Mutating a helical minibinder against a Chloroflexota tetratricopeptide repeat protein

The target was a tetratricopeptide repeat protein from Chloroflexota, possibly just one domain of it.

Target sequence: MTISDDGQSEANKSDIDFPPKTSDDFFRRGLKNAQLGILDKAVSDFEEAAWLDPENHEIQFNLGTAYLSMGDFEQAISNFSKAIKLKPDVADIYGNRAVAHAAIGQDIESEKDFDEAVRLGAPPDGLGVSNRLCEG

The site was a largely helical surface, with exposed hydrophobic side chains among charged ones. The starting design, a 73-residue minibinder, laid two helices across it.

Starting sequence: SEADRQKLRRLRKFRSKAREVIEELEEQREEAEESDDDDAEERLRYIAHRLAQQENYLRIAERLIEQVEERLQ

Structure prediction before any mutation:
Amino acid sequence: MTISDDGQSEANKSDIDFPPKTSDDFFRRGLKNAQLGILDKAVSDFEEAAWLDPENHEIQFNLGTAYLSMGDFEQAISNFSKAIKLKPDVADIYGNRAVAHAAIGQDIESEKDFDEAVRLGAPPDGLGVSNRLCEG
Amino acid sequence: SEADRQKLRRLRKFRSKAREVIEELEEQREEAEESDDDDAEERLRYIAHRLAQQENYLRIAERLIEQVEERLQ
């Protein structure tokens, strides 16, 4: 037993020398892998981040977006739905879920989500930008 | 496979829809750029945001279409 087991900044060296350990570490690596187009590794990192921090809507949103980019639309919908439950006022989550719904032929659900995404980003009444454009 | 061909049809339909939305937003941008209305600058910011969203959706669809086409070759 040593008296000095409190004072060394081994955590600082661990940040430099070791793999991700926290939810945020995994999330940041997942973002990097997604930017590089390495989507399977991004999903793995985001899933670990979500397991460590299950109430973070950003993790669920990015996980869903990675699945969407891979063409796994049902899994993407699942993750976007979790993100919406956690934070229901983020327009982009509805917009991305709408893409996934359209890709699997769920046109009614896709239209509902596009409408909600437009509503959450809509200008004040009377501007002249048509909300119906997002519906097609 | 038939599942892949259906997926390709749906993605191509989505791509066409996204392109139509982008065209209408670009027309609205041109109209707002020529407008003397007090709210024109706010409308331009909203339109720019909407274009960025739609262009992102279009890029996703185009990537997915390419992937499915490669599988069907």

On the target, the site ran from Leu68 and Phe73 at one end, through Val99 and Phe114 in the middle, to a loop carrying Pro123 and Leu127. All structures and binding outcomes here were computational estimates, and none was measured. Each mutant carried one swap in the binder and was compared with the baseline, the best design up to that point.

1. Asp39Lys reversed the charge of a binder loop residue that grazed the target's Leu127. The modelled interaction stayed about the same, and the swap was not kept. Lys39 and the binder's Glu42 now rested against Leu127, while binder Leu11 met target Ala103 and binder Gln28 hydrogen-bonded to the backbone of target Ser130. These extra contacts brought no evident advantage.

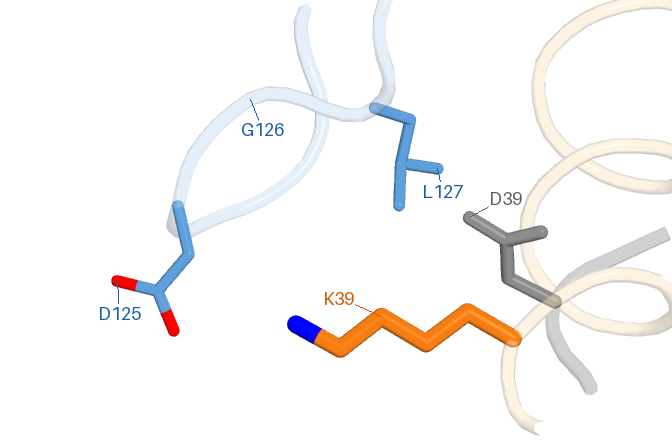
Asp39Lys beside target Asp125, Gly126 and Leu127, with the old side chain gray, the new one orange and target residues blue. Throughout, dashed lines are the polar contacts of just the one model drawn; the description keeps to bonds found in a majority of the models.

2. Lys17Tyr, in the first helix, replaced a lysine in marginal contact with the target's Glu111, Glu135 and Gly136. It was expected to hurt and was dropped. The mutant could not be placed reliably on the target, but a positive charge may have suited those acidic neighbours better than a neutral ring.

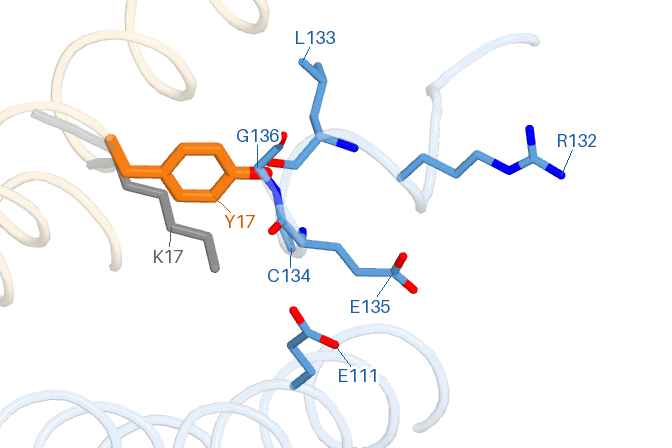
Lys17Tyr laid onto the earlier design's pose, near target Glu111, Glu135 and Gly136.

3. Gln53Leu, in the second helix, exchanged an amide that hydrogen-bonded to the target's Asp92 for a hydrocarbon. The calculation had no real preference, so glutamine stayed. The leucine lay against target Asp92 and Ala117, and the binder's Gln54 reached target Phe114. The added packing perhaps offset the lost hydrogen bond.

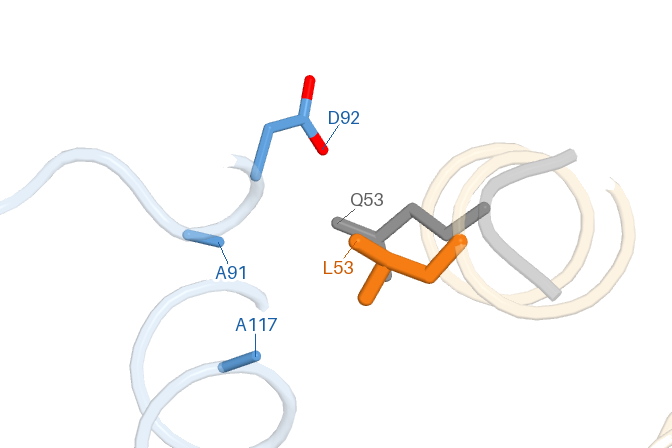
Gln53Leu with target Ala91, Asp92 and Ala117.

4. Gln67Thr shortened a residue late in the second helix that brushed the target's Ser69 and Met70. This mutant was expected to be a weaker binder and was set aside. No dependable pose emerged. Threonine has less reach than glutamine and is less comfortable in a helix, and either could have mattered.

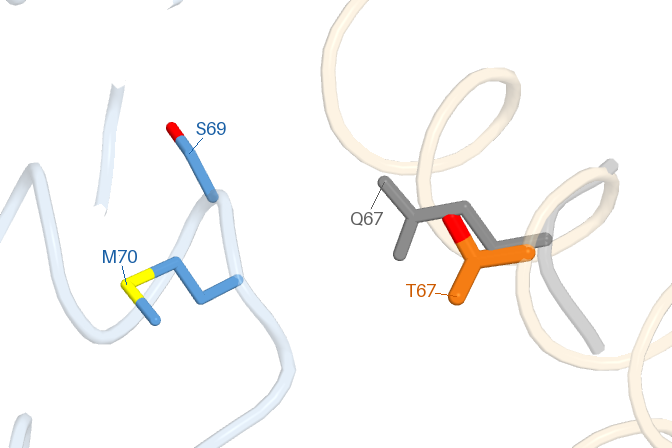
Gln67Thr superimposed on the earlier design's pose, beside target Ser69 and Met70.

5. Arg50Gln changed a second-helix arginine that only skimmed the target's Val118, Val129 and Ser130. The modelled interaction got much stronger, and this became the baseline. Gln50 settled against target Gly121, which the binder's Tyr46 left as the pose shifted. In the first helix, Leu11 and Phe14 gained contacts with target Ala103 and Ala102 respectively, and Lys17 formed a salt bridge with target Glu111. Removing a long, charged side chain probably let the whole binder seat better.

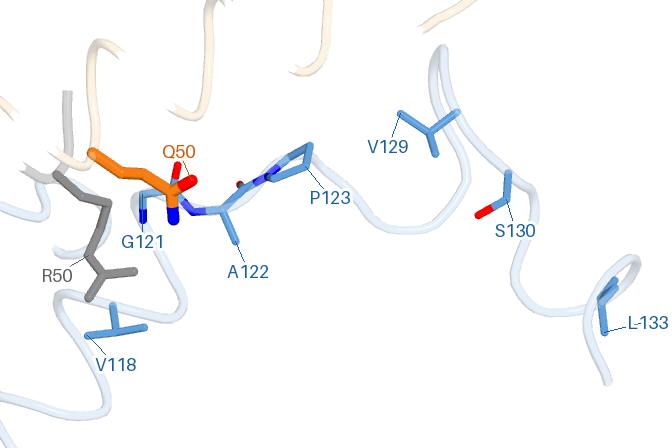
Arg50Gln among target Val118, Gly121, Val129 and Ser130.

6. Ala18Glu put an acid in the first helix, where alanine had just reached the target's Phe114. The calculation strongly disfavored it, and alanine stayed. There was no trustworthy complex to inspect, but pressing a carboxylate against a phenyl ring would plausibly strip its water without supplying a polar partner.

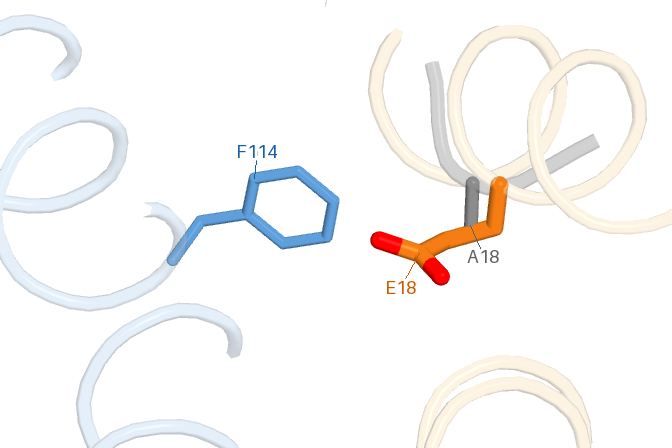
Ala18Glu next to target Phe114.

7. Leu64Phe enlarged a second-helix residue that sat against the target's Phe73. The swap was expected to hurt badly and was discarded. The binder no longer had a well-defined placement. Since both side chains are hydrophobic, the likely issue was shape, with a rigid ring unable to fit where leucine had.

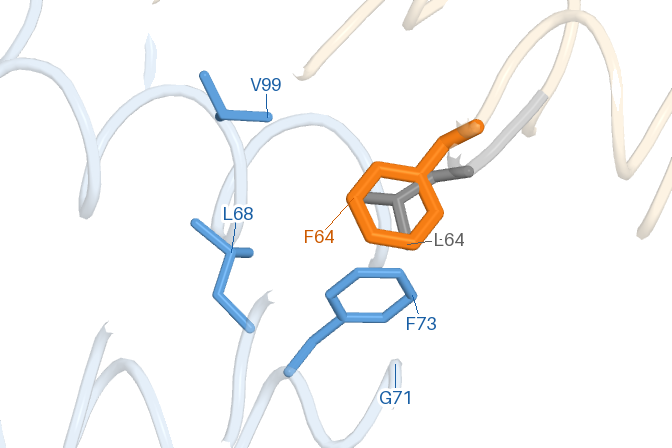
Leu64Phe with target Leu68, Phe73 and Val99.

8. Leu64Tyr replaced the same leucine, still against target Phe73, with a hydroxyl-bearing ring. The modelled interaction got far weaker, so leucine remained. Again the pose was uncertain. The hydroxyl offered no rescue, consistent with a spot that suited a compact aliphatic group.

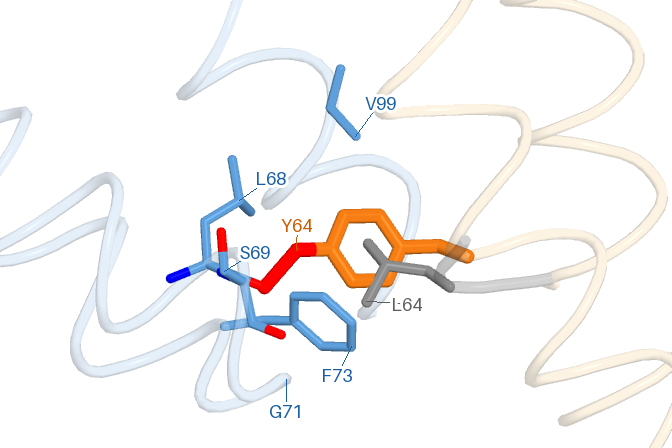
Leu64Tyr with target Leu68, Ser69, Phe73 and Val99.

9. Gln54Glu placed a charge on a second-helix residue that, in this baseline, leaned on the target's Phe114. The mutant was expected to be a much weaker binder and was rejected. Its contacts could not be read reliably. The two side chains are nearly the same size, which suggested that the neutral amide mattered beside this hydrophobic surface.

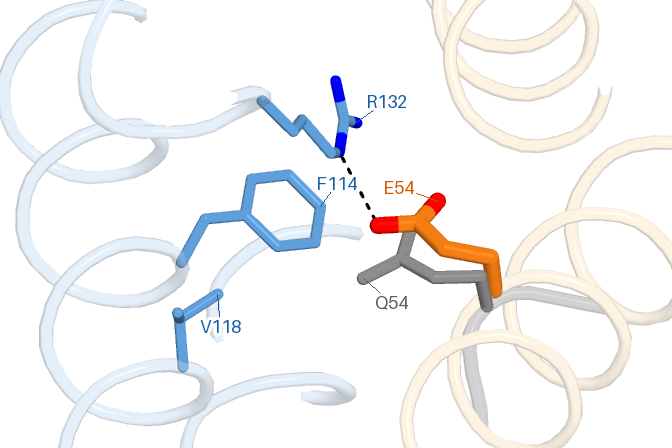
Gln54Glu near target Phe114, Val118 and Arg132.

10. Tyr57Arg replaced a second-helix tyrosine that lay over the target's Asp92, Gly95 and Ala117 and hydrogen-bonded to Asp92 and the Ala91 backbone. It was heavily disfavored by the calculation and went no further. No convincing pose was found. Arginine could in principle pair with Asp92, but apparently could not stand in for a flat ring with a well-placed hydroxyl.

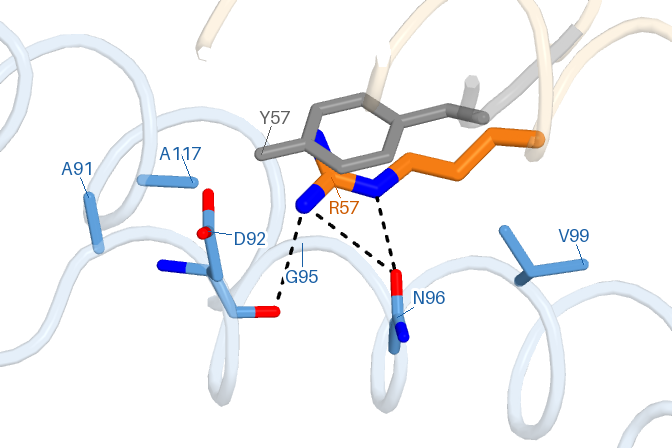
Tyr57Arg with target Ala91, Asp92, Gly95 and Ala117.

11. Lys7Trp introduced an indole early in the first helix, where lysine had rested on the target's Phe73. This was expected to hurt considerably, and the baseline stood. The model gave no secure arrangement of the two chains. A slender, flexible side chain may fit alongside Phe73 where a bulky double ring cannot.

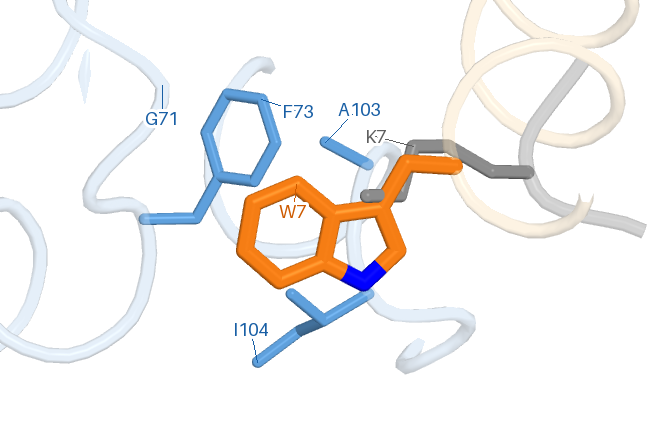
Lys7Trp near target Phe73, Ala103 and Ile104.

12. Arg63Phe changed a second-helix residue in glancing contact with the target's Leu39 and Ser69. Predicted binding was essentially unchanged, and arginine was retained. The phenylalanine did lie against Ser69, but a small polar residue probably offered the ring little hydrophobic surface to bury.

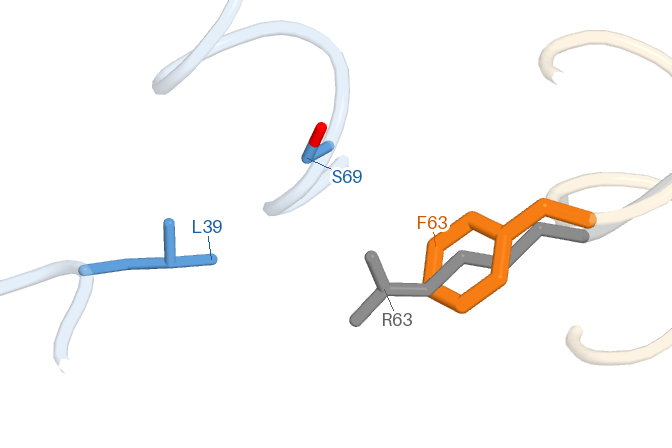
Arg63Phe beside target Leu39 and Ser69.

13. Gln54Gly removed the binder side chain that lay across target Phe114 from the second helix. The modelled interaction got much weaker, and the swap was dropped. Glycine made no consistent contact with the target. Lost packing was a likely cause, perhaps compounded by glycine's tendency to loosen a helix.

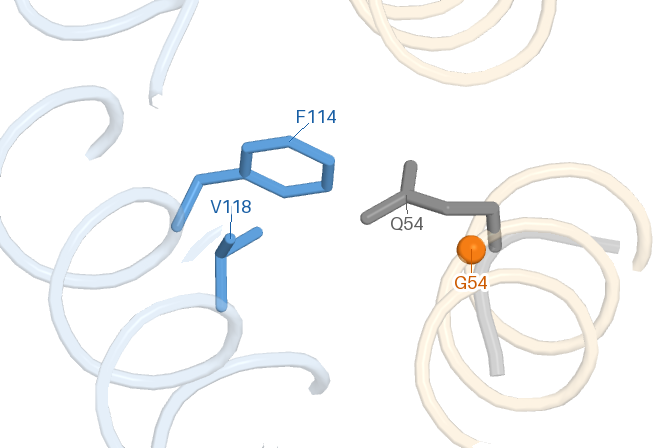
Gln54Gly with target Phe114 and Val118.

14. Ala18Val added two methyl groups to the first-helix alanine at the fringe of target Phe114. The mutant was expected to be a stronger binder and became the baseline, alongside Arg50Gln. Valine now made full contact with the ring. Together with the glutamate result, this suggested a small gap best filled by something nonpolar.

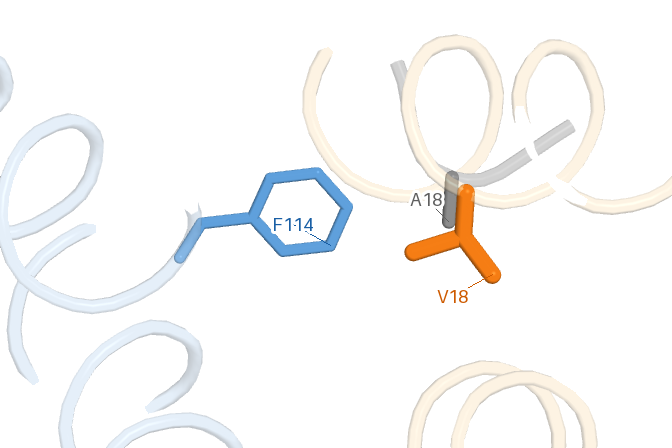
Ala18Val next to target Phe114.

15. Leu64Glu substituted an acid for the leucine touching target Phe73. The calculation disfavored it by a wide margin, and it was not carried forward. The complex was poorly defined, but a charge presumably suited this greasy patch badly. With the aromatic mutants, it implied that the position needed both leucine's shape and its hydrophobicity.

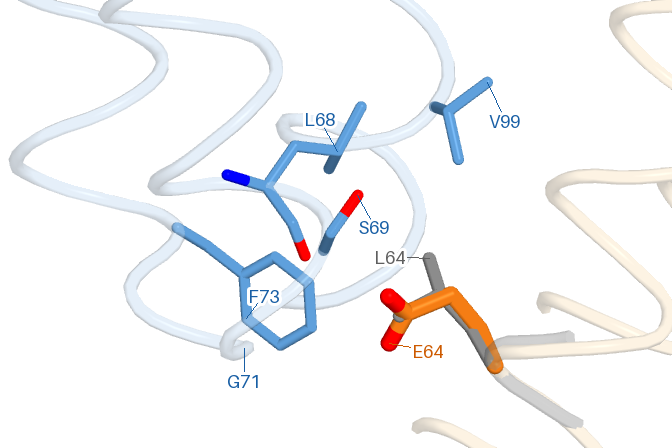
Leu64Glu laid onto the earlier design's pose, with target Leu68, Phe73 and Val99.

16. Lys7Glu reversed the charge of the first-helix lysine lying on target Phe73. It was expected to help and joined the baseline. Glutamate rested on the same ring, so the contacts did not explain the gain. Unlike tryptophan it kept a slim side chain, and it may have eased repulsion among the binder's nearby basic residues.

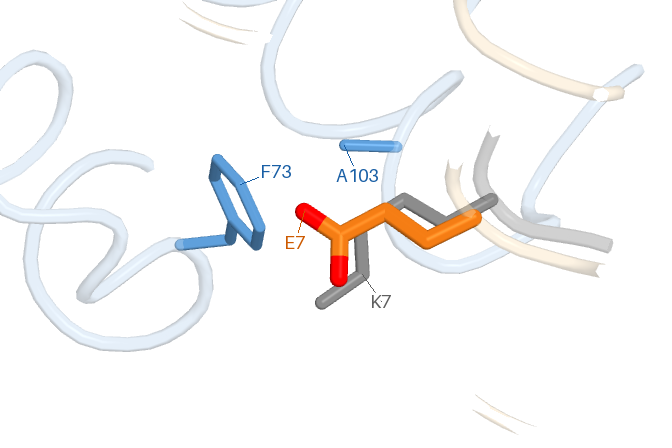
Lys7Glu with target Phe73 and Ala103.

17. Gln54Ala trimmed the glutamine on target Phe114 to a methyl group. The modelled interaction got weaker, and glutamine was kept. Alanine had no lasting contact with the target. Because alanine favors helices, the loss pointed to the missing packing more than to backbone flexibility.

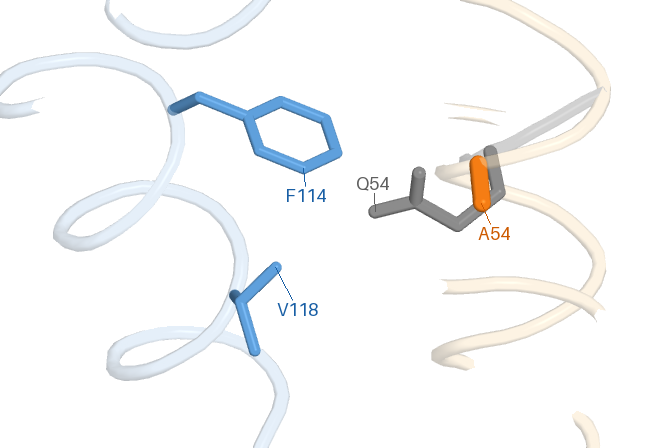
Gln54Ala with target Phe114 and Val118.

18. Asp38Gly altered a binder loop residue that made no persistent contact with the target. It was expected to make little difference and was not adopted. Glycine also stayed clear of the target, which probably explained the indifference.

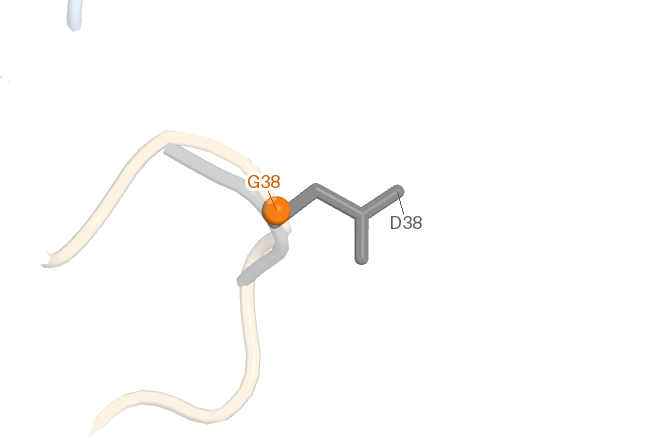
Asp38Gly, with no target residue close enough to be drawn.

The best design was Lys7Glu + Ala18Val + Arg50Gln. It was expected to be a far stronger binder than the starting design, and its interface was predicted with confidence.

Final sequence: SEADRQELRRLRKFRSKVREVIEELEEQREEAEESDDDDAEERLRYIAHQLAQQENYLRIAERLIEQVEERLQ

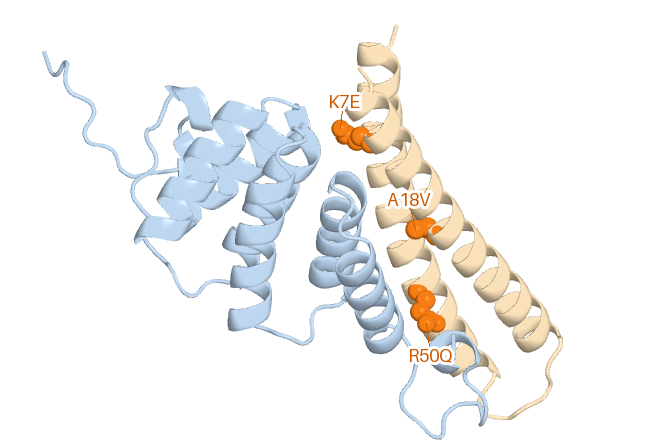
The final complex, with the target pale blue, the binder pale orange and the side chains that differ from the start as orange spheres.

The predictions favored a binder that surrounded the target's Phe114 with close, mostly uncharged packing, supplied by Phe14, Lys17, Val18, Val21 and Gln54. Binder position 18 did best with a small hydrophobe, and position 54 with a neutral side chain long enough to reach the ring. Position 50 preferred glutamine to arginine near target Gly121, while Tyr57 provided both packing and a hydrogen bond at target Asp92. Against target Phe73, the calculation favored leucine at 64 and a slim side chain at 7, where glutamate was the best tried. At the other end, the binder's Arg43 and Tyr46 covered the target loop around Leu127, though neither was varied.

The predictions argued against aromatic rings at binder positions 7, 17 and 64, acids at 18, 54 and 64, arginine at 57, and shortening Gln54 or Gln67, which in the final model hydrogen-bonded to the backbone of target Ser69. Extra contacts from positions 39 and 63 brought no computed benefit.